Side-chain substitutions in a minibinder against a HotDog ACOT-type protein

A glycine, the second of two in a row, leaves a stretch of helical backbone uncovered by side chains on the target, a HotDog ACOT-type domain-containing protein from Lactobacillaceae. The binding site also includes two aspartates, a strand edge and several hydrophobic residues. All structures and outcomes here are computed, and none has been confirmed by experiment.

Target sequence: MSAKQLTCNETFASASHRIFLSDLNEHETVFGGRILSWVDDSASISCERASRQVTVTASLDHINFIHPVVLQDGLDLQSYVTGAGHRSLEVFVKGVGEHLLTGEKFLAFSCFSTFVTLSKSPNPALPEIVPVTDEQKFICAGYDERNAARKAGRAVQKDLMDHLEL

Starting minibinder, 72 residues: SDPLEEFAAQVGENAQAMGESMARKLGPDVRIKSVSVEAERNGDFIDVSALITLIDDDGNTPPIVLRQRKRQ

Here is the predicted structure of the unmutated complex.
Amino acid sequence: MSAKQLTCNETFASASHRIFLSDLNEHETVFGGRILSWVDDSASISCERASRQVTVTASLDHINFIHPVVLQDGLDLQSYVTGAGHRSLEVFVKGVGEHLLTGEKFLAFSCFSTFVTLSKSPNPALPEIVPVTDEQKFICAGYDERNAARKAGRAVQKDLMDHLEL
Amino acid sequence: SDPLEEFAAQVGENAQAMGESMARKLGPDVRIKSVSVEAERNGDFIDVSALITLIDDDGNTPPIVLRQRKRQ
């Protein structure tokens, strides 16, 4: 029996964030760690929509703070699953900023996050992800390469950590 | 100051904040055990990896890796 198919849209999650003074760093832009915590919130919803089981964050990579976000801005974080393996799901997250007083939008942030199912034998089995929009088709087309790179990087990191002295 | 050290510090702060958020989502007894940061120059880029380890009453969770890149 082949895996079920799920569109990127069926995994979509989003949240809009109003920027407060407590969100800003010393440069009067939104603290990067704050954005990353919001990223993880949205991505986790996308992963549970896709998998219908508990998943946990394994990594974030290709983190790109493209344009700073400031006090009079809003930030809309959007996420969807872009590929799945046996236990893993890749999520693409982008942040669309808005200058709230003008309505002008800009791309503020993007990244890929990887989640893994808590169970080593996921049930239900993870779906095949089907892109719908041109953006989704472009992003999903790169999944195999990004996934291979993550696997290679984990092996190198593990080998290094096993040989580090305290 | 050294751009590599500054960027690594920023990534460490990002990892700390993310780890705190993730710990809150996993439960009241989950906390950060460690954040370790490794930085490397690769051509025109600085690559930083942060390894976040969480712990609860049952022991360590698998680590979480955060990777950021900055153009020099």

The binder lays its first helix against the target's helical residues from Gly32 to Asp41, and pairs its third strand with the target backbone at Ala58 and Leu60. Each mutant carries one binder substitution and is compared with the parent sequence, meaning the best design so far.

The first mutant changes Ile64, a third-strand residue resting on target Thr57, to Gln. Relative to the parent sequence, it is predicted to bind far worse. No reliable bound arrangement emerges, so the need for a hydrophobic, strand-favoring residue here is only an inference.

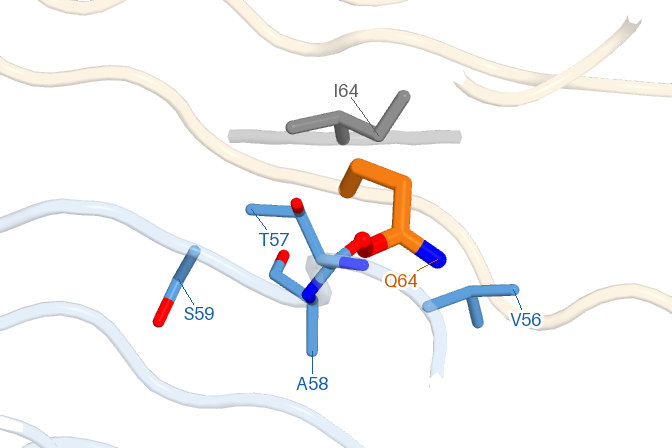
Ile64 to Gln, with the old side chain in gray, the new one in orange and target Val56, Thr57, Ala58 and Ser59 in blue. In every panel, a dashed line is a polar contact in that particular model; the text goes by what most predictions agree on, which may be fewer bonds.

Asn14 to Glu alters a first-helix residue that touches target Gly32, Gly33 and Leu36 and hydrogen bonds to the Gly33 backbone. Predicted binding is far worse than that of the parent sequence. The mutant cannot be placed with confidence, perhaps because glutamate is too long to fit against the glycines.

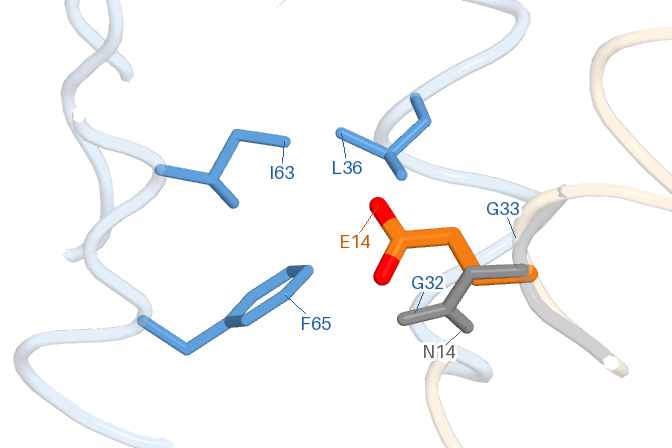
Asn14 to Glu, overlaid on the parent's pose, with target Gly32, Gly33 and Leu36.

Pro62 to Leu replaces a third-strand residue with no steady target contact. Judged against the parent sequence, it is predicted to improve binding. Leu62 reaches target Val56, likely adding hydrophobic burial, and it may also suit a strand better than proline does. Leu62 is carried forward.

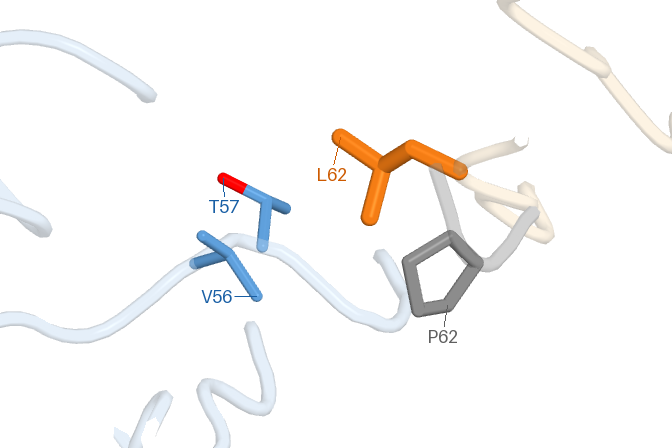
Pro62 to Leu, with target Val56 and Thr57.

Asn14, still against both target glycines and hydrogen bonded to Gly33, next becomes Tyr. In this mutant, modelled recognition of the target is poorer. The ring meets target Gly32, Leu36 and Phe65, but the hydrogen bond is gone and binder Gln68 loses Phe65. Bulk seems a poor trade for the close polar fit.

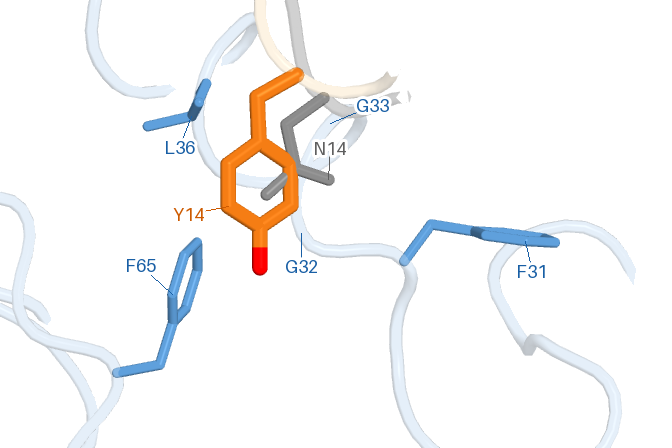
Asn14 to Tyr, with target Gly32, Gly33, Leu36 and Phe65.

Ser21 to Tyr changes a first-helix residue that only grazes target Ser37. Relative to the parent sequence, this mutant is predicted to bind better. Tyr21 lies against target Ser37 and Asp41 and hydrogen bonds to the latter, apparently spanning a gap that serine cannot. It joins the parent sequence.

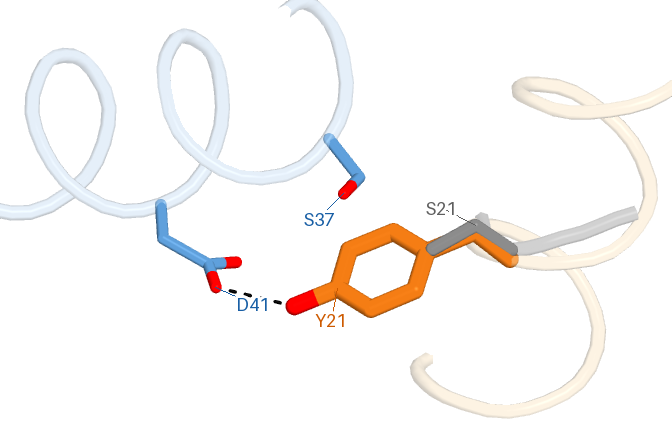
Ser21 to Tyr, with target Ser37 and Asp41.

Asn14 to Gln keeps the amide that sits against target Gly32 and Gly33 but adds a methylene. Computed binding is far worse than that of the parent sequence. Gln14 leaves the glycines and merely brushes target Phe31, Leu36 and Phe65. Because glutamine is neutral, length is the likely problem.

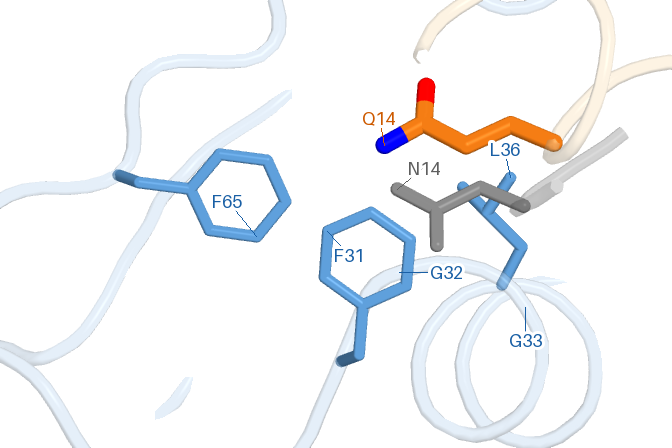
Asn14 to Gln, with target Phe31, Gly32, Gly33, Leu36 and Phe65.

Pro63 to Asp affects a third-strand residue in faint contact with target Thr57 and Ala58. Judged against the parent sequence, it is expected to diminish binding. Asp63 makes the same faint contacts, while binder Ile64 loses target Thr57. The proline may help by holding its neighbor in position.

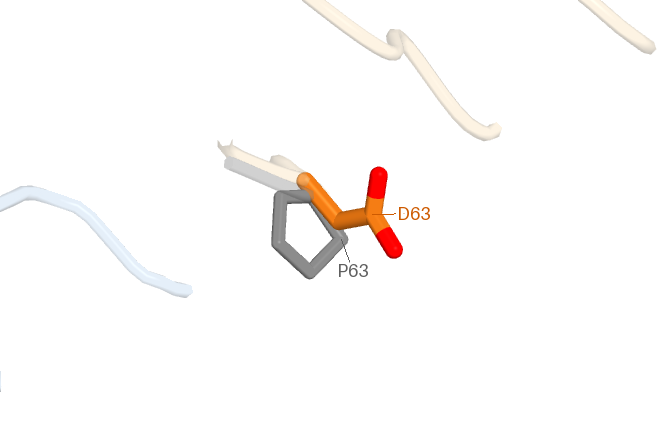
Pro63 to Asp, with no target residue near enough to be shown.

Met22 to Leu replaces a first-helix side chain that now leans on target Asp40. In this mutant, predicted recognition is far poorer. Leu22 hardly reaches target Asp40 or Thr57, and binder Asn14 and Tyr21 lose packing against Gly33 and Asp41, respectively. The shorter, branched side chain may change how the whole helix sits.

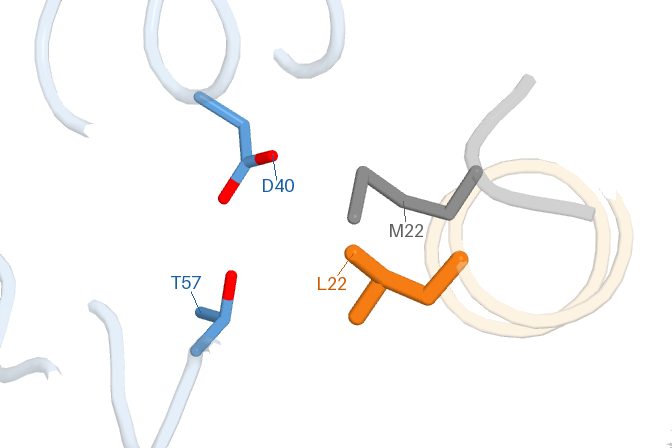
Met22 to Leu, with target Asp40 and Thr57.

Met18 to Phe lies one helical turn away, where the methionine contacts target Leu36 and Asp40. Relative to the parent sequence, the mutant is expected to bind better. Phe18 keeps both contacts and adds target Ser37 and Leu60, suggesting that the ring fills the space between the target's helix and strand. Although binder Arg67 loses a salt bridge to target Asp61, Phe18 is carried forward.

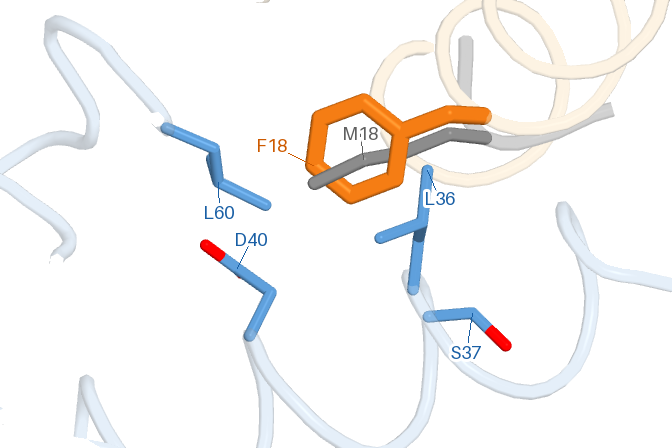
Met18 to Phe, with target Leu36, Ser37, Asp40 and Leu60.

Leu66 to Phe enlarges a third-strand residue nestled against target Leu60 and Ile63. Modelled binding is worse than that of the parent sequence. The ring adds target Leu36, but binder Arg67 loses its backbone hydrogen bond to target Ile63, and binder Asn14 its packing on Gly33. The extra volume may push neighboring contacts apart.

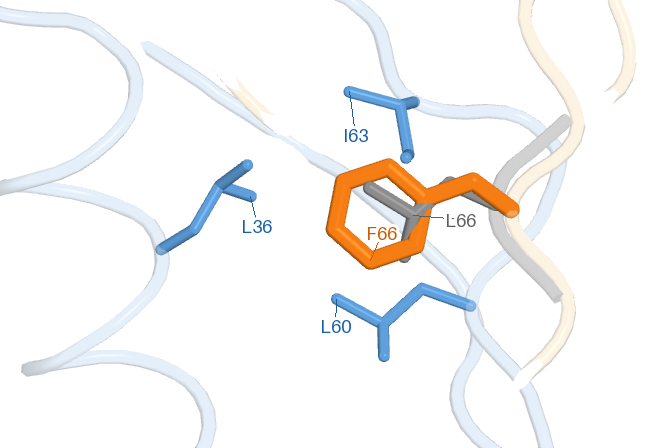
Leu66 to Phe, with target Leu36, Leu60 and Ile63.

Leu66 to Ile changes the branching of the same residue, beside target Leu60 and Ile63. Judged against the parent sequence, it brings no real change in predicted binding. Ile66 retains only Leu60, and the backbone bond from binder Arg67 to Ile63 is again lost, so that loss alone is unlikely to explain the phenylalanine result. With no gain, the parent stands.

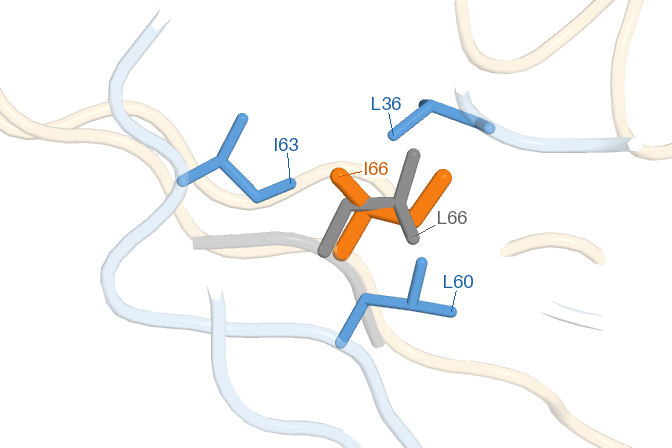
Leu66 to Ile, with target Leu36, Leu60 and Ile63.

Leu51 to Tyr falls in the second strand, where leucine just skims target Gln157. In this mutant, computed recognition is intact. Tyrosine touches Gln157 just as lightly, which suggests a peripheral position, and Leu51 stays.

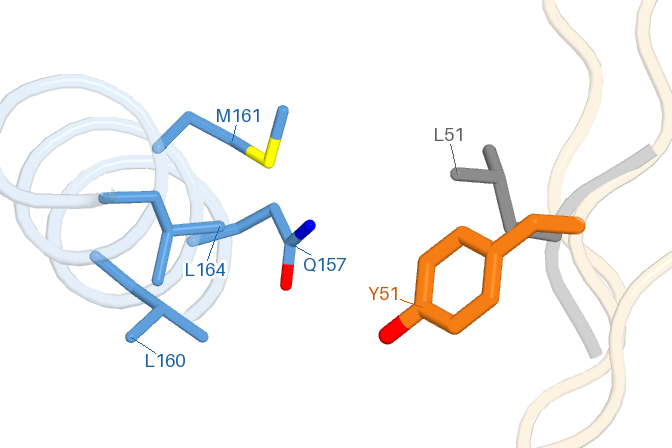
Leu51 to Tyr, with target Gln157, Leu160, Met161 and Leu164.

Asn14 to Asp puts a charge on the residue facing target Gly32 and Gly33. Relative to the parent sequence, the mutant is predicted to bind about the same. Asp14 preserves both contacts and the hydrogen bond to the Gly33 backbone. Set beside Glu, Gln and Tyr, this implies that size matters more than charge here. The parent keeps Asn14.

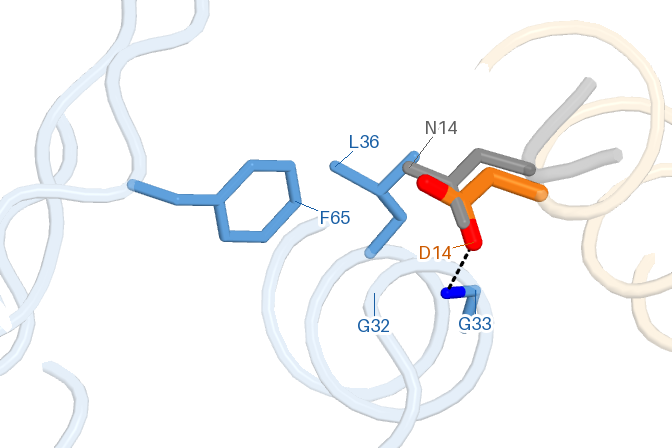
Asn14 to Asp, with target Gly32, Gly33, Leu36 and Phe65.

Lys33 to Val changes a first-strand residue that makes no lasting contact with the target. Predicted binding is on par with that of the parent sequence. Valine makes none either and is not adopted.

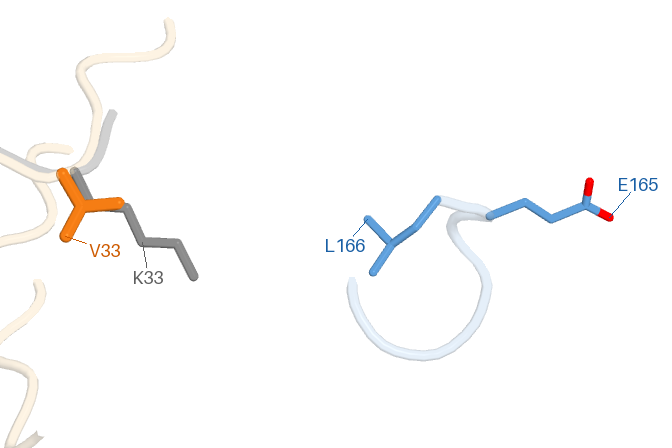
Lys33 to Val, with target Glu165 and Leu166.

Val65 to Ile enlarges a third-strand residue whose backbone pairs with target Ala58 and Leu60. Judged against the parent sequence, it leaves expected binding about the same. The hydrogen bonds persist, presumably because both side chains suit a strand. Val65 remains.

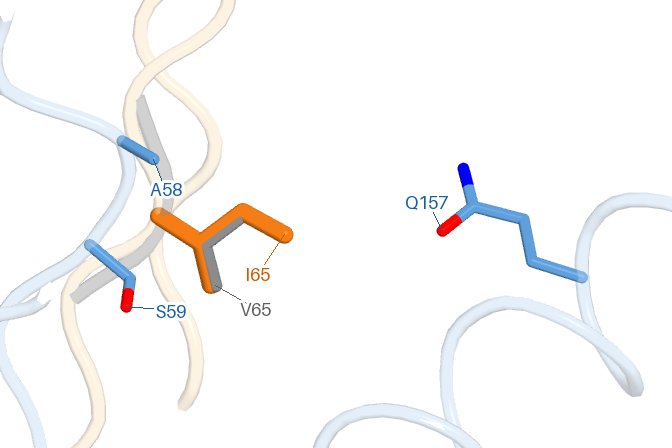
Val65 to Ile, with target Ala58, Ser59 and Gln157.

Lys33, which has no stable partner on the target, now becomes Phe. In this mutant, modelled recognition is essentially unchanged. Even a large ring finds no steady contact, so the position appears to lie outside the interface, and lysine is retained.

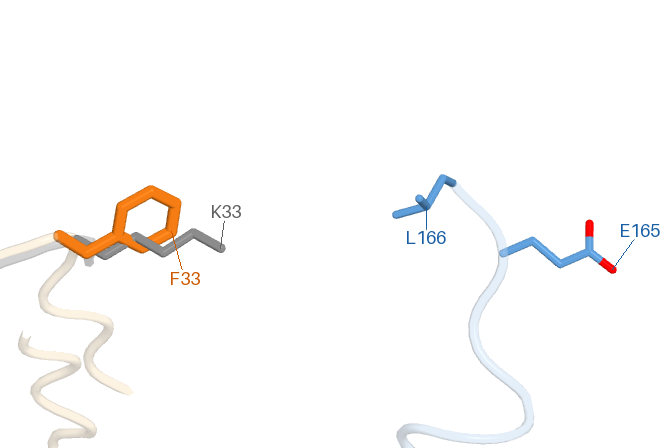
Lys33 to Phe, with target Glu165 and Leu166.

Thr61 to Val swaps a hydroxyl for a methyl on a third-strand residue that lightly touches target Leu166. Relative to the parent sequence, the mutant is expected to bind about as well. The light contact disappears, evidently at little cost, and Thr61 stays.

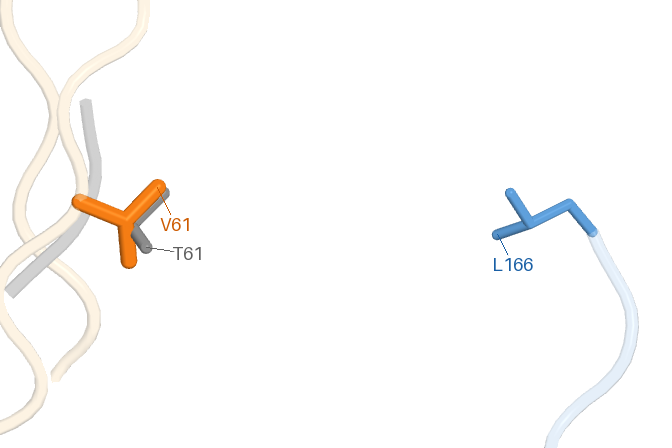
Thr61 to Val, with target Leu166.

Arg67 to Gly removes a third-strand side chain lying against target Asp61, at a position whose backbone bonds to target Leu60, His62 and Ile63. Computed binding is on par with that of the parent sequence. Glycine gives up Asp61 but keeps the hydrogen bonds, so the main chain seems to do the work. The parent keeps Arg67.

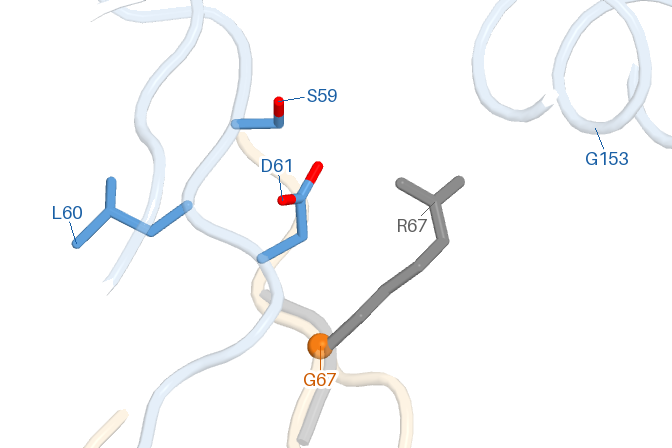
Arg67 to Gly, with target Ser59, Leu60 and Asp61.

Gln68 to Val shortens a third-strand residue that rests on target Ile63 and Phe65. Judged against the parent sequence, it is predicted to diminish binding greatly. Val68 keeps Ile63 but trades Phe65 for target Phe31, while binder Asn14 loses its hold on target Gly33 and binder Tyr21 its packing on Asp41. These scattered changes suggest that the binder shifts on the site.

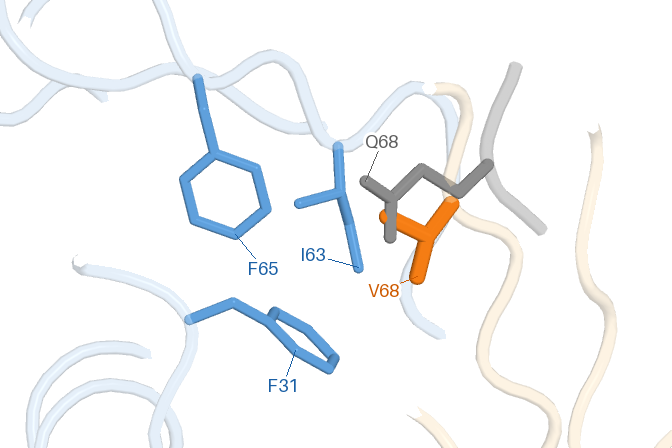
Gln68 to Val, with target Phe31, Ile63 and Phe65.

The best design of the series combines Pro62 to Leu, Ser21 to Tyr and Met18 to Phe, and it is predicted to bind far better than the start, with a confidently modelled interface.

Final sequence: SDPLEEFAAQVGENAQAFGEYMARKLGPDVRIKSVSVEAERNGDFIDVSALITLIDDDGNTLPIVLRQRKRQ

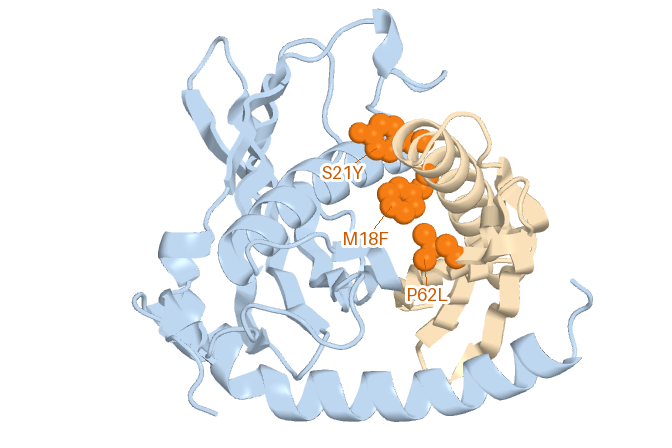
The final complex, with the target in pale blue, the binder in pale orange and the side chains that differ from the start as orange spheres.

On the binder's first helix, the predictions favor a short Asn or Asp at position 14 to hydrogen bond with the target's Gly33 backbone, Phe at 18 to bridge target Leu36 and Leu60, and Tyr at 21 to reach target Asp41. Flexible Met is preferred at 22, near binder Lys25, which forms salt bridges with target Asp40 and Asp41 but is not varied here.

On the third strand, they favor backbone pairing through positions 65 and 67, where the side chains tried matter little. Around these belong Leu at 62 against target Val56, Pro at 63, Ile at 64, Leu or Ile at 66 against target Leu60, and Gln at 68 against target Ile63 and Phe65. The substitutions at binder positions 33, 51 and 61 offer no predicted gain. The choices to avoid are longer side chains at 14, Leu at 22, Asp at 63, Gln at 64, Phe at 66 and Val at 68.